Side-chain recognition in a minibinder for centromere protein S

The helices of centromere protein S from Saccharomycetaceae presented a familiar chemical problem: leucine, isoleucine and methionine side chains lay among charged and polar groups. A partner had to cover the hydrocarbon without depriving those groups of water or hydrogen bonds. The starting point was a 79-residue minibinder with three helices.

Target sequence: MSNDAKTVEKEKILSQLKGKLWYCIERQINEETPFDTTCTPAFTNALVELCYMQLIEMGKDLEAFARHAGRDTITAEDMMLLLRKTPGLQETLRST

Starting binder sequence: EDLSKLLESVENLYGVDVDKIVAAAFDDDDDDDDDKKKAKKKSVIVKILLILLIIAYRVLKSGRITSRKDFEKNIIKAL

In silico complex, binder last:
């Protein structure tokens, strides 16, 4: 009984977060899409799912890096550690 | 700016296959128009994923993020 209520609330929170992400990503897709290119709802959905999963995985790794260092705060250097095998991305981020 | 290298870096970072995402989005396959449309859709995917990284980096430079849930919420807020 209590587990059912907590499970429903967790699913509601995850749905709300994913819904916000969908709205934001759909807006970004519209801004980035060339006028001669049509992006279907299926494409948008797949990209939103990818972004959602990547956001979750990135957050898990960054938190683990901070905690391993004995910190309460996730830092931009934790992100540089996450990008350690993609130095071109590191340079891109630092130059912005 | 070399979108192919950027795409490869993003795919390696995330462990994803962008070609799969494009293929799933197409109603599978109508043959023809395809290499150009696929390249444009890959470009959109790369740009969106790069924007996500840029925003994530900028949010972390604020120094306010204390958990993975805090990270997720602030990234979506900044989008």
């Amino acid at each position: 009984m209590s587990n059912d209520a907590k499970t429903v609330e967790k699913e509601k929170i995850l749905s709300q977060l994913k819904g916000k992400l969908w709205y934001c990503i759909e807006r970004q897709i519209n801004e980035e899409t060339p006028f001669d290119t049509t992006c279907t709802p299926a494409f948008t959905n797949a990209l939103v799912e990818l972004c959602y999963m990547q956001l979750i995985e990135m957050g898990k790794d960054l938190e683990a890096f901070a905690r391993h260092a004995g910190r309460d705060t996730i830092t931009a250097e934790d992100m540089m550690l996450l990008l350690r095998k993609t130095p071109g991305l590191q340079e891109t981020l630092r130059s912005t | 700016e070399d979108l192919s290298k950027l795409l490869e870096s993003v795919e390696n970072l995330y462990g994803v296959d962008v070609d799969k995402i494009v293929a799933a989005a197409f109603d599978d396959d109508d043959d023809d128009d395809d290499d150009k449309k696929k390249a444009k859709k890959k470009s959109v995917i790369v740009k969106i994923l790069l924007i996500l990284l840029i925003i994530a980096y900028r949010v972390l430079k604020s120094g306010r993020i204390t958990s993975r849930k805090d990270f997720e919420k602030n990234i979506i807020k900044a989008l």

All structures and effects on binding described here were computed estimates, and none was measured. Each candidate was made from, and compared with, the baseline, meaning the best design up to that point. Substitutions were always in the binder.

Given p.Glu72Gln and p.Ile75Arg in helix 3, predicted binding dropped sharply. Both original residues had rested against target Leu55, but the candidate could not be placed reliably on the target. Forcing arginine's charge against a leucine was a plausible cause, although the two substitutions were not separated.

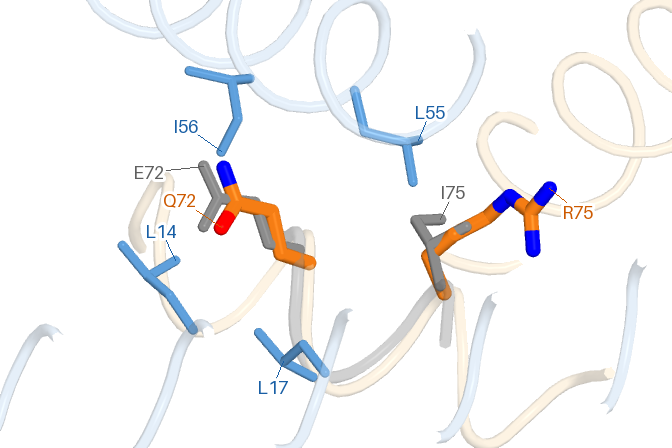
Substitutions p.Glu72Gln and p.Ile75Arg near target Leu17 and Leu55, with old side chains gray, new ones orange and target residues blue. Each close-up shows one of several predicted models, with close polar atoms joined by dashes; the text counts only contacts that most of the models share.

For the candidate with p.Leu52Tyr and p.Glu72Asp, the modelled strength of binding persisted. In helix 2, the larger Tyr52 exchanged target Cys51 for Leu21 and Ile25, while the shorter Asp72 left target Leu55. One nonpolar contact apparently served about as well as another, and the baseline was kept.

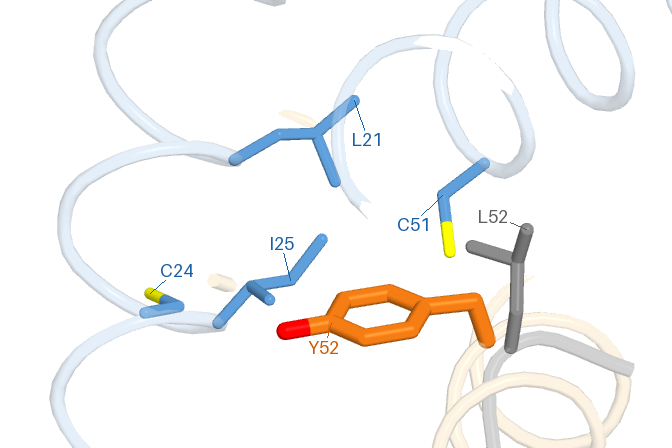
Substitution p.Leu52Tyr beside target Leu21, Ile25 and Cys51.

With p.Tyr14Gln and p.Leu79Glu, predicted recognition of the target was much poorer. Gln14 in helix 1 formed a hydrogen bond to target Gln54 but lost the ring's contact with target Met58. At the binder's C-terminus, Glu79 stayed against target Cys24 and met Lys20, but lacked the earlier backbone hydrogen bond to target Arg27. The polar replacements may have covered the surface less well.

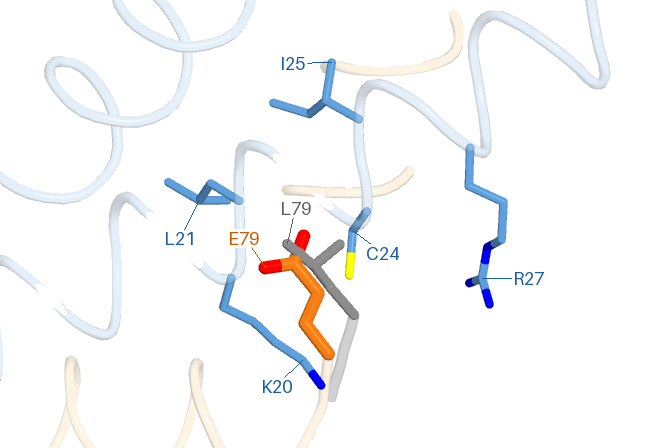
Substitution p.Leu79Glu near target Lys20, Cys24 and Arg27.

Given p.Ile21Val, p.Lys40Leu and p.Ile76Thr, computed binding rose. Val21 in helix 1, though smaller, added target Phe43, Ala46 and Leu47 to its contact with Leu50. Leu40 in helix 2 traded a salt bridge with target Asp36 for packing against Pro34. Thr76 in helix 3 left target Leu21 and Leu55 and lay among Gln16, Leu17 and Lys20, a partly polar setting that plausibly suited threonine. All three entered the baseline together.

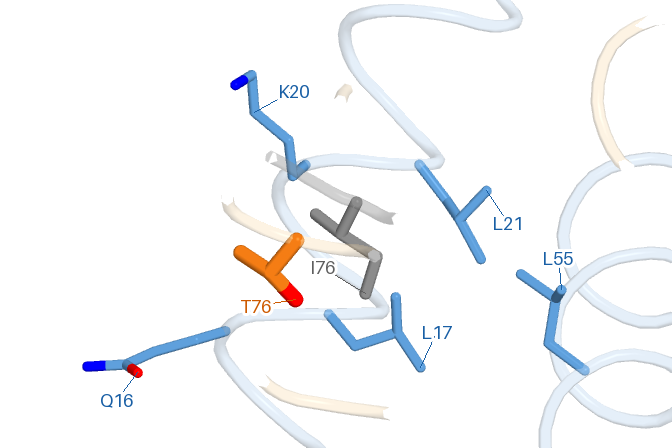
Substitution p.Ile76Thr among target Gln16, Leu17, Lys20 and Leu21.

For the candidate with p.Ile45Thr, p.Leu53Tyr and p.Leu60Val, all in helix 2, the expected strength of binding shrank. Tyr53 reached further than leucine, adding target Met58, Leu83 and a hydrogen bond to Gln54. However, Thr45 lost target Phe43, and Val60 lost target Leu62, Ala76 and Met79. Thinner nonpolar packing may have outweighed the additions.

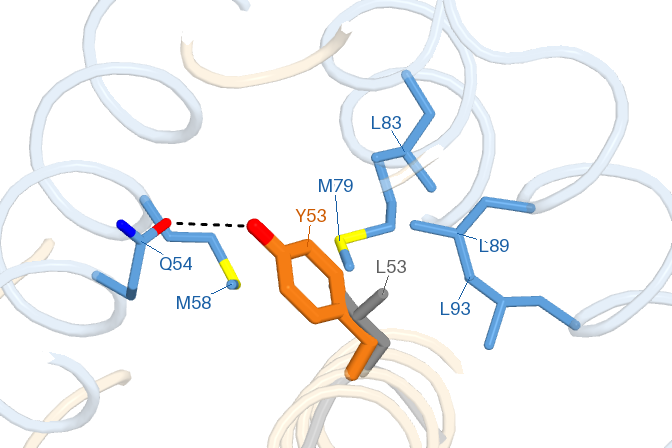
Substitution p.Leu53Tyr among target Gln54, Met58, Met79 and Leu83.

With p.Tyr57Glu, p.Glu72Pro and p.Lys73Glu, modelled recognition was far poorer. Glu57 in helix 2 put a charge against target Met79 and Leu93 and gave up the ring's contacts with Ala76, Met80 and Arg94. Pro72 lost target Leu17 and may have strained helix 3, while Glu73 removed a salt bridge to target Glu9. Any of these could have contributed.

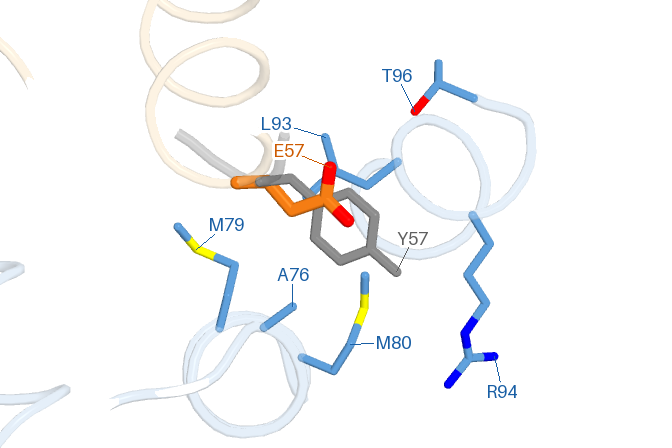
Substitution p.Tyr57Glu near target Ala76, Met79, Met80 and Leu93.

Given p.Leu6Gly, p.Ser9Asp and p.Asp17Lys in helix 1, predicted binding rose. Gly6 replaced side-chain packing on target Thr92 with a backbone hydrogen bond. Asp9 kept serine's contact with target Leu89 and formed hydrogen bonds to the backbone of Gly88 and Leu89, as a carboxylate often does at the start of a helix. Lys17 stayed against target Leu50 but lost the hydrogen bond to Gln54. The new backbone bonds offered a likely explanation, and the whole set joined the baseline.

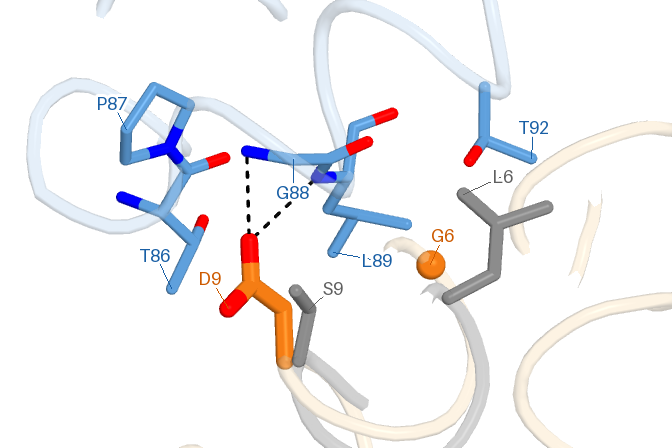
Substitutions p.Ser9Asp and p.Leu6Gly beside target Gly88, Leu89 and Thr92.

For the candidate with p.Leu52Thr, p.Tyr57Phe and p.Lys69Val, the computed strength of binding persisted. Phe57 kept all of tyrosine's partners, suggesting that the ring mattered more than its hydroxyl. Thr52 shifted from target Leu21 and Cys51 to Leu55, and Val69 in helix 3 only grazed target Lys10 and Ile13, against which lysine had rested. None was retained.

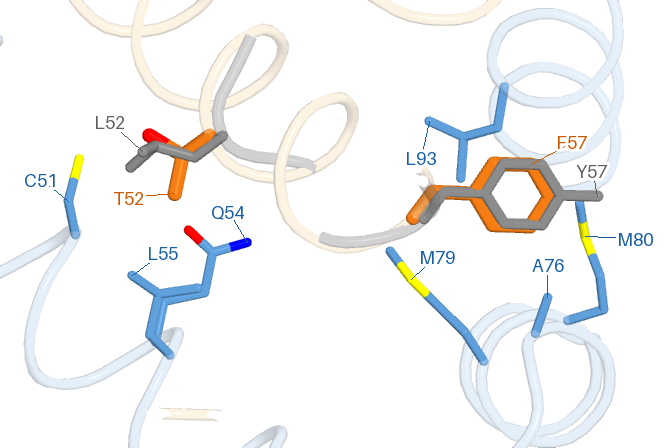
Substitutions p.Tyr57Phe and p.Leu52Thr near target Cys51, Leu55, Met79 and Met80.

With p.Lys5Arg and p.Leu49Ala, predicted recognition was poorer. Arg5 in helix 1 preserved both the positive charge and the contact with target Gly88. Ala49 in helix 2 no longer reached target Leu50 or any other steady partner, making the shortened side chain the likelier cause.

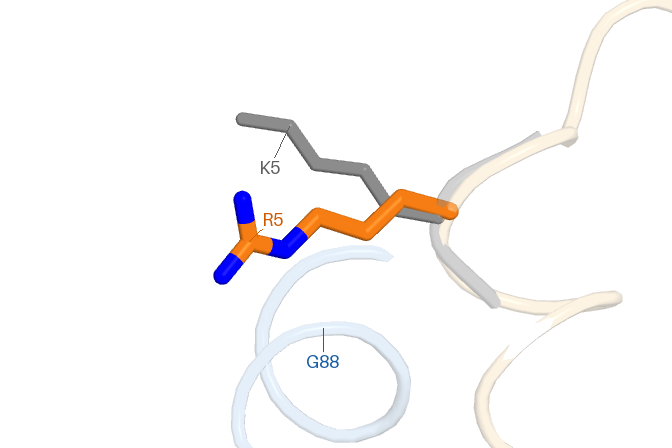
Substitution p.Lys5Arg beside target Gly88.

Given p.Val10Leu, p.Ile65Val and p.Glu72Met, modelled binding dropped. Leu10 in helix 1 still touched target Leu89, and Val65, in the loop before helix 3, kept its backbone hydrogen bond to target Ile74. Met72 added target Leu55 to Leu17 and Ile56. These contacts did not explain the decline.

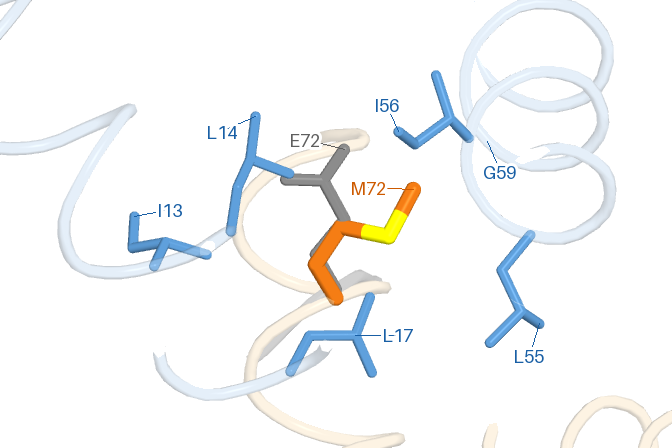
Substitution p.Glu72Met near target Leu17, Leu55 and Ile56.

For the candidate with p.Lys5Ala, p.Ala24Met and p.Phe71Val, the expected strength of binding held. Ala5 still met target Gly88, and Met24 in helix 1 made firmer contact with target Ala46. Val71 in helix 3 surrendered the ring's packing on target Met58, Gly59 and Leu62, perhaps offset by new contacts elsewhere. Binder Leu49 also slipped from target Leu50, so that contact alone did not appear decisive. The baseline stood.

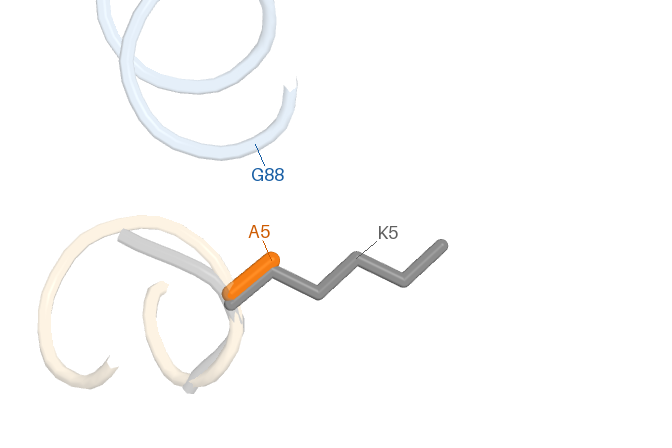
Substitution p.Lys5Ala beside target Gly88.

With p.Lys41Leu and p.Leu53Tyr in helix 2, predicted recognition was better. Leu41 gave up a hydrogen bond to the backbone of target Thr38 but kept a nonpolar side chain against target Phe43, while binder Lys37 took over the bond. Tyr53 kept target Leu89 and exchanged Met79 for Met58 and Leu83, a patch apparently roomy enough for a ring. Both passed into the baseline. Since Tyr53 had also appeared in a weaker candidate, its value could not be judged apart from its companions.

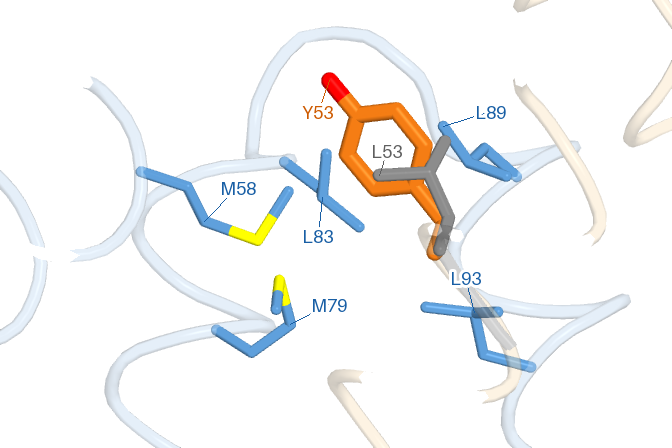
Substitution p.Leu53Tyr among target Met58, Met79, Leu83 and Leu89.

Given p.Ala24Val and p.Leu60Val, computed binding stayed level, and neither was kept. Val24 lost a backbone hydrogen bond to target Thr40 but added Ala46 to its packing on Ala42. Val60 again retreated to target Ile74 and Thr75. Its tolerance here cast suspicion on Thr45 in the earlier candidate containing Val60 and Tyr53.

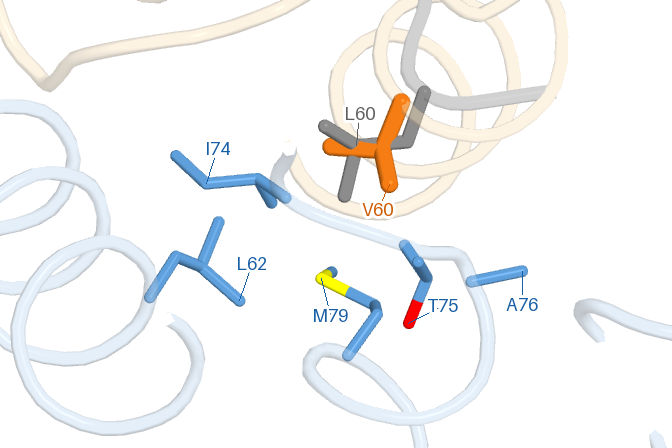
Substitution p.Leu60Val near target Leu62, Ile74, Thr75 and Met79.

For the candidate with p.Asn12Lys, p.Val44Ile and p.Ile48Ala, the predicted strength of binding persisted. Position 12 in helix 1 had no lasting target partner in either form. In helix 2, Ile44 remained against target Glu32 and gained a backbone hydrogen bond to Gln28, while Ala48 exchanged target Ile25 and Gln28 for Leu47. Gains and losses may have balanced, and the baseline was unchanged.

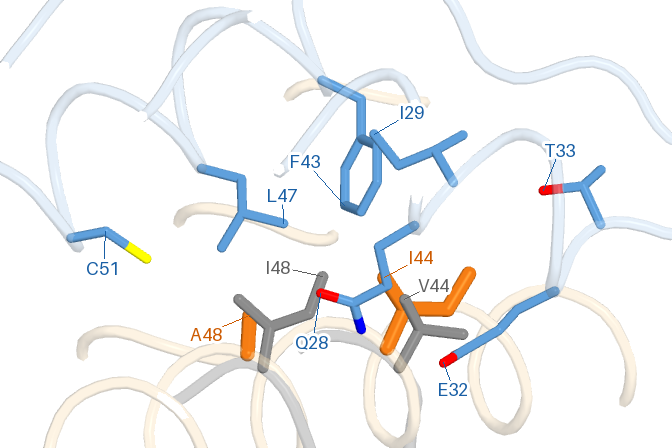
Substitutions p.Val44Ile and p.Ile48Ala near target Gln28, Glu32 and Leu47.

With p.Lys5Leu, p.Asp31Gly and p.Glu72Leu, modelled recognition was intact. Leu5 kept target Gly88 but could not form lysine's salt bridge to Glu91, and loop position 31 remained without a steady target contact. Leu72 added target Leu55, as methionine had, again with no evident benefit from the extra hydrocarbon. None was carried forward.

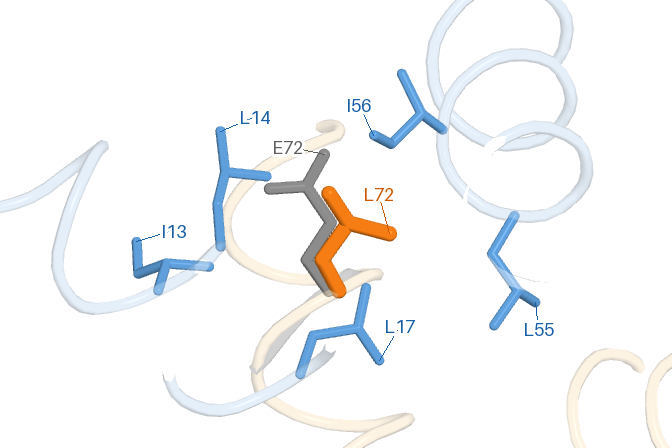
Substitution p.Glu72Leu near target Leu17, Leu55 and Ile56.

Given p.Ile45Val, p.Ile65Val and p.Lys69Leu, expected binding stayed level, and the baseline remained. Unlike the similarly sized threonine, Val45 preserved contact with both target Phe43 and Leu47, suggesting a preference for nonpolar character there. Val65 kept its backbone bond to target Ile74, and Leu69 added target Leu14 to Lys10 and Ile13.

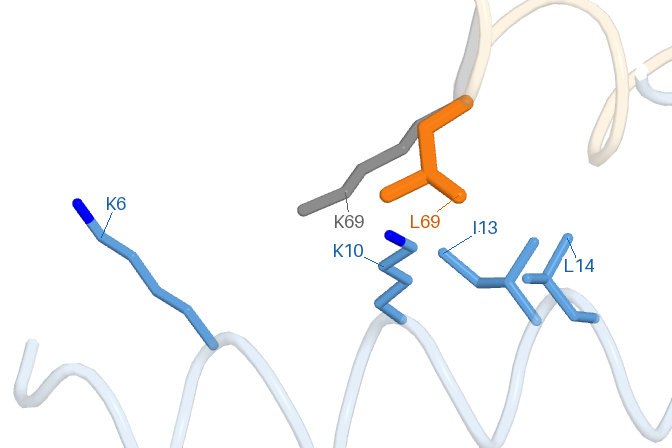
Substitution p.Lys69Leu near target Lys10, Ile13 and Leu14.

The best design overall was thus the candidate that introduced p.Lys41Leu and p.Leu53Tyr. It also carried p.Leu6Gly, p.Ser9Asp, p.Asp17Lys, p.Ile21Val, p.Lys40Leu and p.Ile76Thr. Its interface was modelled with confidence, and its predicted binding far exceeded that of the start.

Final binder sequence: EDLSKGLEDVENLYGVKVDKVVAAAFDDDDDDDDDKKKALLKSVIVKILLILYIIAYRVLKSGRITSRKDFEKNITKAL

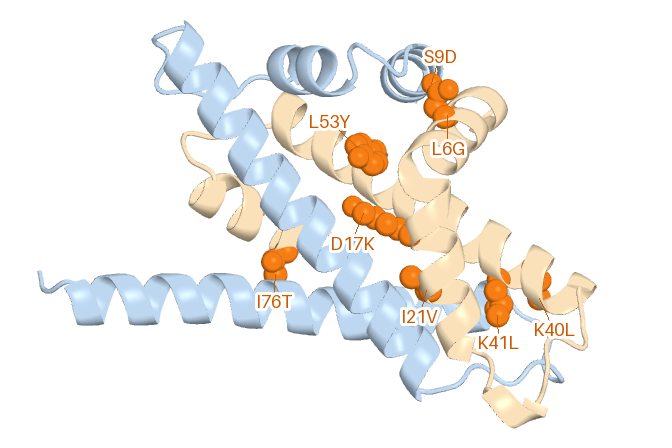
The final complex, with the target pale blue, the binder pale orange and side chains that differ from the start as orange spheres.

Although every substitution was tested in company, the predictions favored a consistent arrangement. Nonpolar binder residues at 21, 41, 45 and 49 covered target Phe43, Leu47 and Leu50. Aromatic rings at binder 53 and 57 covered the patch formed by target Met58, Met79, Met80, Leu83, Leu89 and Leu93, with tyrosine or phenylalanine acceptable at 57. At the margins, the favored designs had Gly6 and Asp9 hydrogen-bonded to the target around Gly88 to Thr92, a backbone bond from position 65 to target Ile74, and a small polar residue at 76. Binder positions 5, 52 and 69 accepted varied side chains.

The predictions argued for avoiding charge at binder 57 or 75, where the target offered mostly hydrocarbon, and proline within helix 3. More tentatively, they disfavored threonine at 45, alanine at 49, reversing the charge of Lys73 opposite target Glu9, and replacing Tyr14 and Leu79 together with polar residues.